Q: The target is ribosomal protein L7Ae/L30e/S12e/Gadd45 from Bacillota, possibly a single domain of it: MTQKAYDMLGLAQRAGKLISGEAAVEANLHKGKGKLVILANDASARTKNKFIQLAGLTGVQHIIAGDKMRFGISLGKSPRSVLCITDEGFARRIKELFSSNL

The starting nanobody, numbered sequentially along its chain, is: QLQLVESGGGLVQAGGSLRLSCTASGSTAYMGWFRQGPGKEREFVASIRVSSGSTYYVDSVKGRFTISRDNAKNTLYLQMNSLKSEDTAVYYCAARARGSPTGEIHWGKGTRVTVSS

Predicted structure:
Amino acid sequence: MTQKAYDMLGLAQRAGKLISGEAAVEANLHKGKGKLVILANDASARTKNKFIQLAGLTGVQHIIAGDKMRFGISLGKSPRSVLCITDEGFARRIKELFSSNL
Amino acid sequence: QLQLVESGGGLVQAGGSLRLSCTASGSTAYMGWFRQGPGKEREFVASIRVSSGSTYYVDSVKGRFTISRDNAKNTLYLQMNSLKSEDTAVYYCAARARGSPTGEIHWGKGTRVTVSS
């Protein structure tokens, strides 16, 4: 289940539907193009609070899931504290995959 | 510079209602309410996209709180019904200016809401 979520992040990245990193995600939310904000469990409290506030104010849903290192591996990048999905279909599927353990 | 002025806070009994107001000095793209309870971090409550009127709420207030906006007065409202003790907090108005290149969130000074049992 969790591995499928990380695989889907990789697919979203290759499709150009994923933004990663604090500066890029903040700029994307400012432009109103975000569909889902994903915060790593091990992101700092400051980073989590900042992006929870930005997501809420701009009407973008957020989740706290995964970790910085696994995000980096999935995207072929260094560790990432925050991701933003810009496509509704990917956002819905990724949210489902991370939260399916009900 | 965008300025936000809140009002309407006060003391209210559990189960009661209160309406908060926030007047903005300029054009806004998004407006919302956040709150900070005793010993807690500031948390999101509700927001509205000015252009569309679309609203979003944190789950804990859904069905009890209503966010709305009067465009002519440039004023944001939060109608709070069925108040609970856990709603006790300083409530902050927040906004992003329309056309702002930085996307900075502007904050009001806050208005205190105390819900007594």

A: Every structure and outcome discussed here comes from computational prediction, and none has been measured.

Q: What does S47->G do, at the start of the binder's CDR2?

A: It scores below the parent sequence. S47 hydrogen-bonds to the backbone of target G56 and rests against target L57, both in a helix. Glycine has no side chain to do either, and the variant has no reliably predicted binding position.

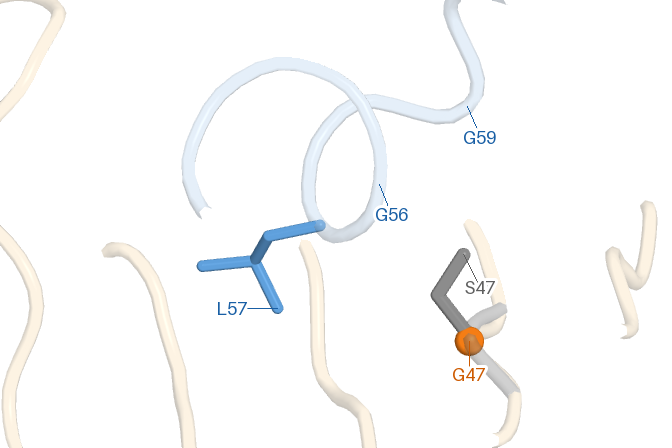
S47->G is overlaid on the parent's pose, with the old residue in gray, the new in orange, and target G56, L57 and G59 in blue. These views use one predicted model apiece and draw its polar contacts as dashes; a bond that most other predictions lack is treated as absent in the text.

Q: And G32->F, on the strand following CDR1?

A: This mutation is expected to hurt. Binder G32 only grazes target L57, and with phenylalanine the complex becomes uncertain. There may be too little room for a ring between this strand and the target helix.

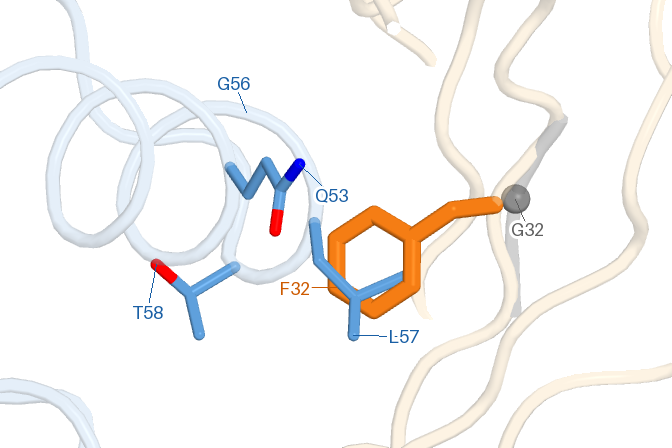
G32->F is laid onto the parent's pose beside target Q53, G56, L57 and T58.

Q: How does T102->S in CDR3 fare?

A: It is predicted to be harmless but brings no gain, so threonine stays. Binder T102 brushes target H30, while serine brushes target E26 instead. The methyl group that distinguishes them seems to matter little.

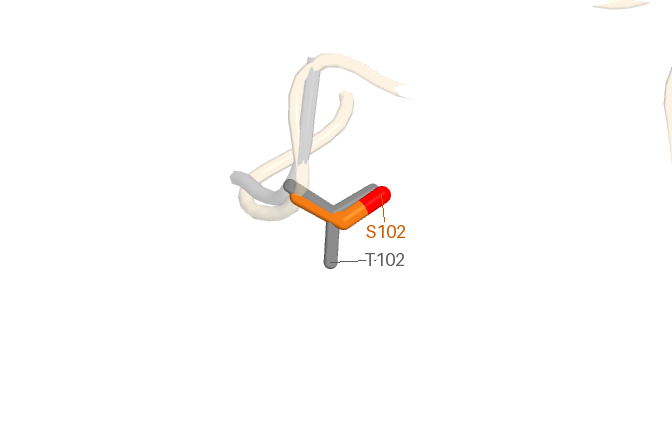
T102->S is shown with the parent laid onto the new pose and no target residue near enough to draw.

Q: What about S47->N?

A: Predicted affinity decreases. Asparagine can form hydrogen bonds, but its longer side chain may not fit where serine's hydroxyl meets the backbone of target G56. No dependable arrangement emerges for the variant.

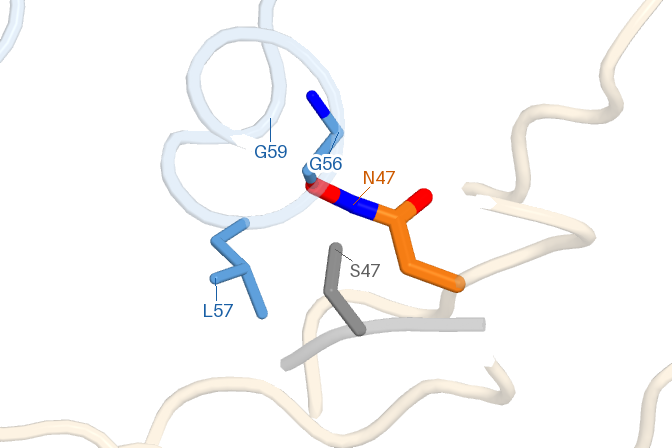
S47->N appears with target G56, L57 and G59.

Q: What happens with Y30->I in CDR1?

A: The change is computed to be unfavorable. Binder Y30 lies against target L57 and T58, whereas the isoleucine variant cannot be placed with confidence. A branched aliphatic group probably covers this surface less well than a broad ring.

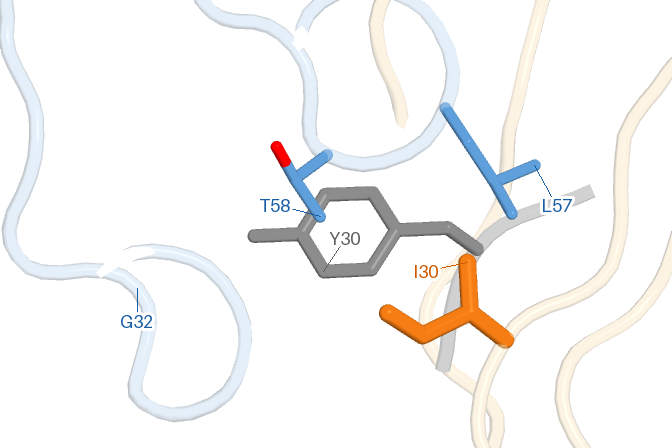
Y30->I is drawn near target G32, L57 and T58.

Q: And A94->F, at the base of CDR3?

A: That variant scores below the parent sequence. Binder A94 makes glancing contact with target L57, and phenylalanine leaves the docking unresolved. As at binder position 32, light contact need not mean there is space to fill.

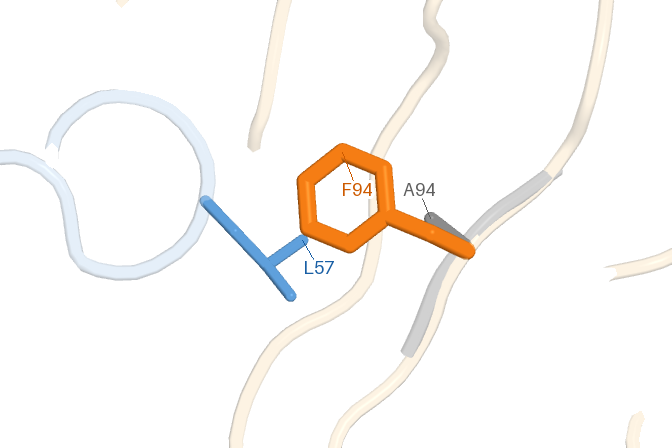
A94->F is superimposed on the parent's pose next to target L57.

Q: How does S47->A compare?

A: It is predicted to be harmful. Alanine is close to serine in size but cannot donate a side-chain hydrogen bond to target G56, and the binding geometry becomes uncertain. Together with glycine and asparagine, this suggests that both the hydroxyl and its short reach matter.

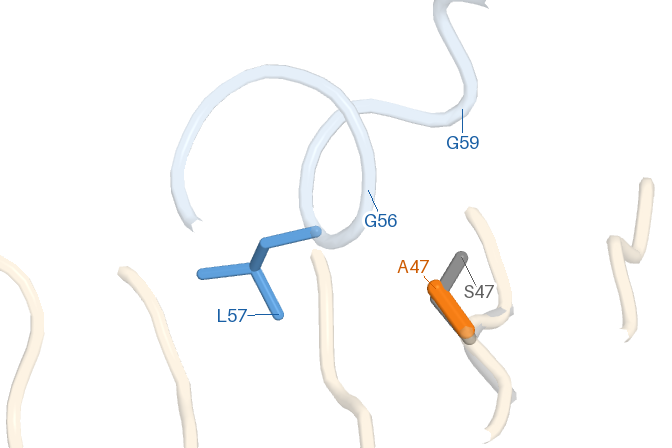
S47->A is set on the parent's pose with target G56, L57 and G59.

Q: What does Y30->V do?

A: Predicted affinity decreases. Valine is much shorter than tyrosine and presumably cannot span target L57 and T58 as the ring does. The modelled complex is too doubtful to assign new contacts.

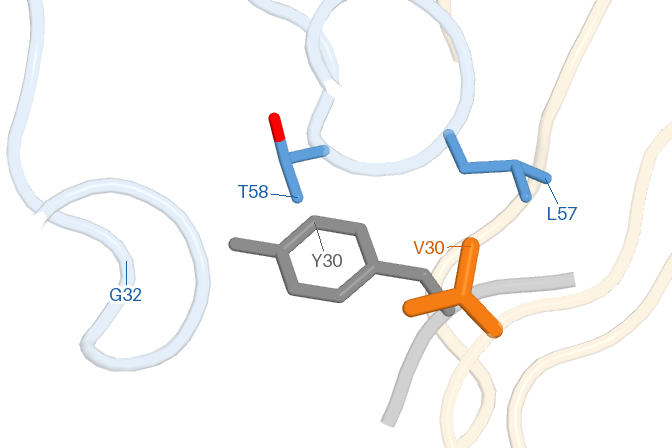
Y30->V is shown beside target G32, L57 and T58.

Q: What about I105->L, near the end of CDR3?

A: The swap is expected to hurt. Binder I105 nestles against target L54 and L57, and no trustworthy placement is found with leucine. Since the side chains are isomers, the fit likely depends on where they branch.

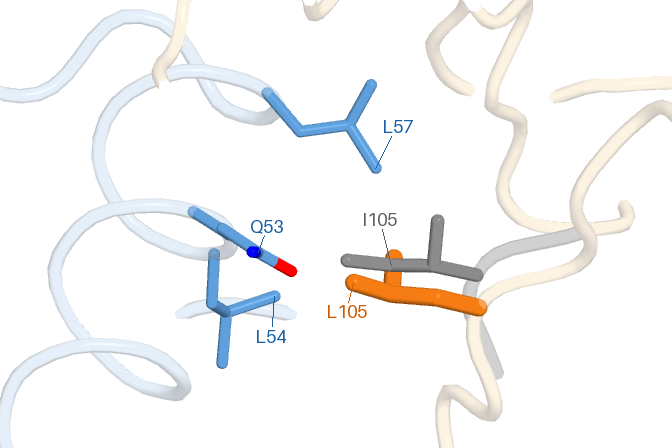
I105->L appears alongside target Q53, L54 and L57.

Q: And Y30->L?

A: It scores below the parent sequence, which is still the starting nanobody. Tyrosine's packing against target L57 and T58 again gives way to an unsettled complex. Isoleucine, valine and leucine all fall short, so hydrophobicity alone seems insufficient, though these variants do not separate the ring's role from the hydroxyl's.

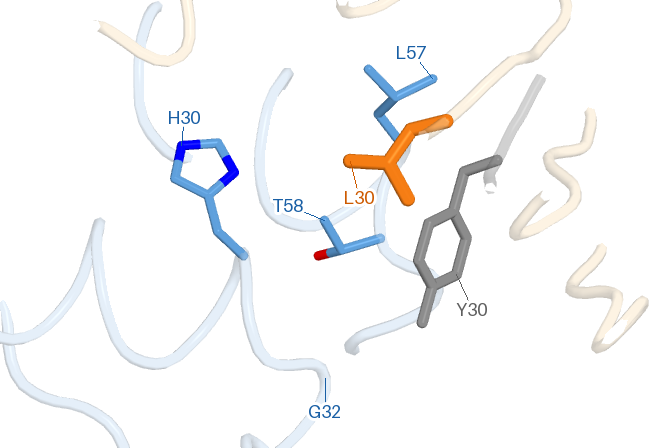
Y30->L is drawn with target H30, G32, L57 and T58.

Q: How does R98->A in CDR3 fare?

A: Predicted affinity increases, and this variant becomes the parent sequence. Neither arginine nor alanine keeps a consistent contact with the target, so the contacts do not explain the gain. An effect on the loop's shape or charge is possible.

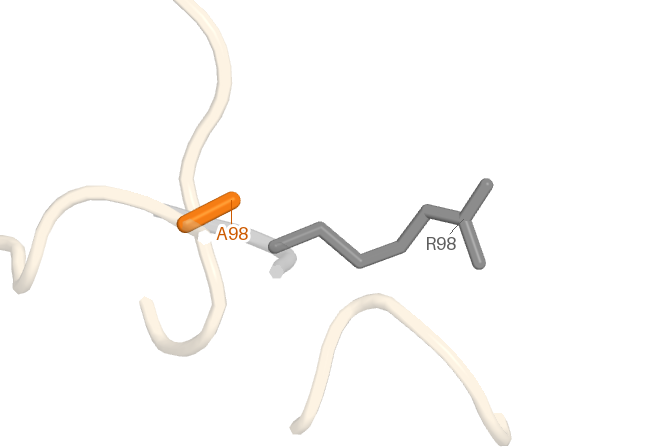
R98->A is shown with no target residue close enough to include.

Q: What happens with R49->S in CDR2?

A: It is computed to be unfavorable relative to the new parent sequence. Binder R49 hydrogen-bonds to the backbone of target K31. Serine is probably too short to reach that far, and the variant's position on the target is unclear.

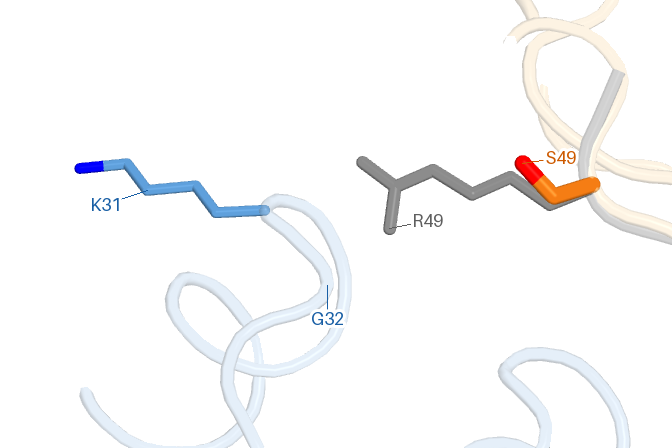
R49->S is overlaid on the parent's pose near target K31 and G32.

Q: And G32->E in the binder?

A: Predicted affinity decreases sharply. Glycine just skims target L57, and glutamate yields no credible docking. Both replacements tried here add bulk, which points to crowding, and burying a charge beside leucine could add a further cost.

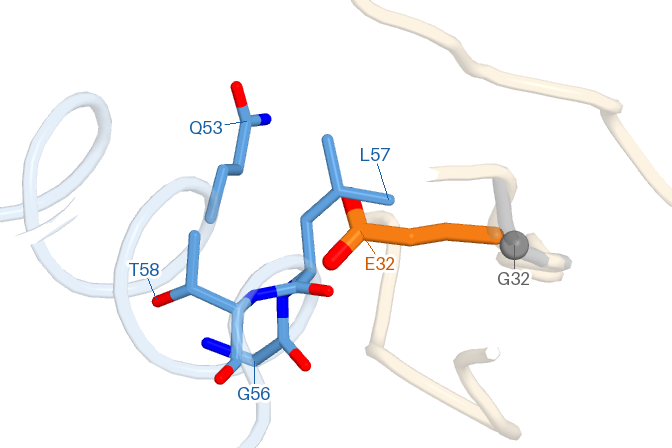
G32->E is placed on the parent's pose among target Q53, G56, L57 and T58.

Q: What about S47->Y?

A: This variant scores far below the parent sequence. In the current parent, S47 hydrogen-bonds to the backbone of target G56 and L57 while pressing against that leucine. Tyrosine likely cannot fit so close to the helix, and its contacts cannot be reliably predicted. Having a hydroxyl is apparently not enough.

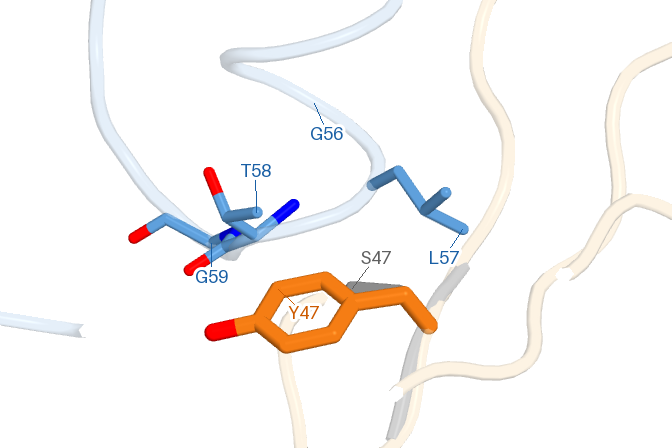
S47->Y is laid over the parent's pose with target G56, L57, T58 and G59.

Q: How does I105->W do?

A: It is predicted to be very harmful. Binder I105 now sits against target Q53 and L57, and tryptophan leaves no well-defined complex. With leucine also disfavored, this spot seems to select for isoleucine's shape, and extra hydrophobic area does not compensate.

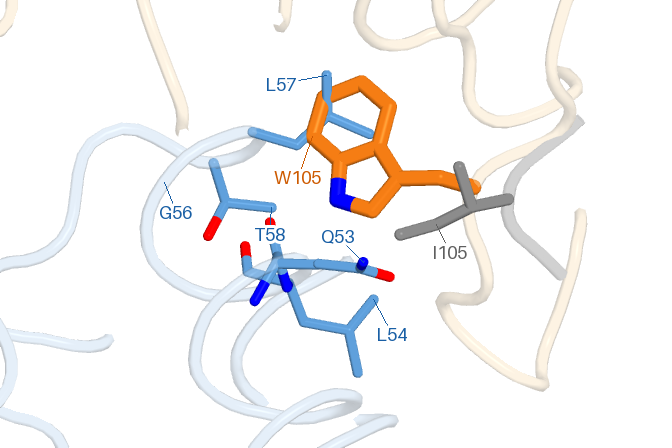
I105->W is superimposed on the parent's pose beside target Q53, L54, G56, L57 and T58.

Q: What does M31->E do, at the end of CDR1?

A: It is expected to help, and it joins R98->A in the parent sequence. Methionine and glutamate alike only graze target L57. Elsewhere, binder Y56 gains packing against target G56, while binder R96 gains a hydrogen bond to the backbone of target H30 and loses its packing against target L57. Position 31 usually faces into a nanobody's fold, so the effect may be an indirect shift of nearby loops. Glutamate's own contact does not account for it.

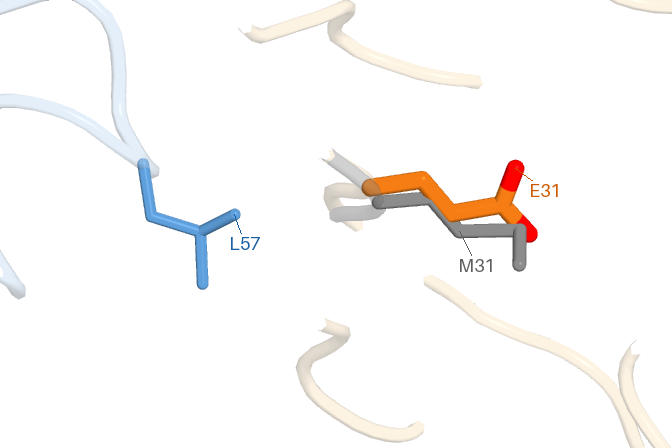
M31->E is shown with target L57.

Q: And R96->T in CDR3?

A: Predicted affinity increases greatly, and the mutation is kept. Arginine lies against target H30 and hydrogen-bonds to its side chain and backbone, whereas threonine retains only the side-chain hydrogen bond. Around it, binder Y30 gains packing against target H30, binder F44 gains packing against target L57, and binder R49 picks up the bond to the target K31 backbone seen in an earlier parent. Binder Y56 loses its packing with target G56, and the backbone of binder G103 loses its bond to target H30. A compact polar residue may let the surrounding loops settle better around the histidine.

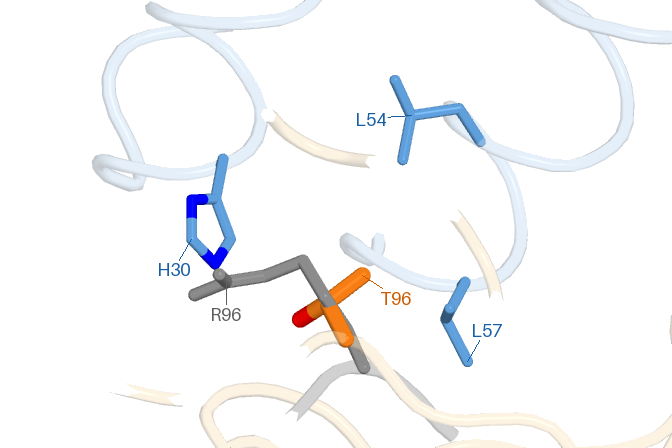
R96->T appears with target H30, L54 and L57.

Q: Which design comes out best overall?

A: The one carrying M31->E, R96->T and R98->A scores far above the start and has a confidently predicted interface. Its sequence is: QLQLVESGGGLVQAGGSLRLSCTASGSTAYEGWFRQGPGKEREFVASIRVSSGSTYYVDSVKGRFTISRDNAKNTLYLQMNSLKSEDTAVYYCAATAAGSPTGEIHWGKGTRVTVSS

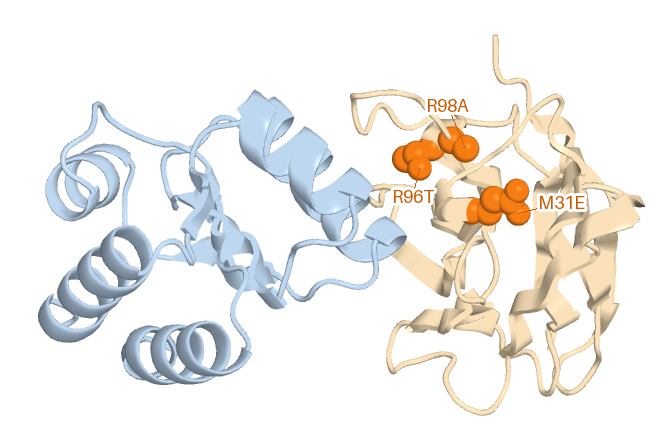
The whole final complex is shown with the target in pale blue, the binder in pale orange, and the side chains changed from the start as orange spheres.

Q: What does this target want from a binder?

A: The predictions favor a close fit around target L57 and its helix. Binder Y30, F34, F44, S47 and I105 surround that leucine, while binder F34, I105 and W107 cover target Q53, and binder Y56 meets target G59. Among the residues compared, they prefer tyrosine at 30, isoleucine at 105 and serine at 47, whose small side chain bonds to the target backbone. The roles of F34, F44, Y56 and W107 rest on modelled contacts alone.

They also favor polar contacts with the helix bearing target E26, H30 and K31. A short threonine at binder position 96 bonds to H30, and a long arginine at 49 reaches the K31 backbone. The CDR3 backbone adds bonds from A97, S100 and T102 to target H30, and from G103 and E104 to target E26. Binder E31 and A98 are favored too, for reasons that remain unclear.

The predictions argue against bulk at binder positions 32, 47 and 94, removing the hydroxyl at 47, aliphatic replacements at 30, shortening R49 to serine, and reshaping I105.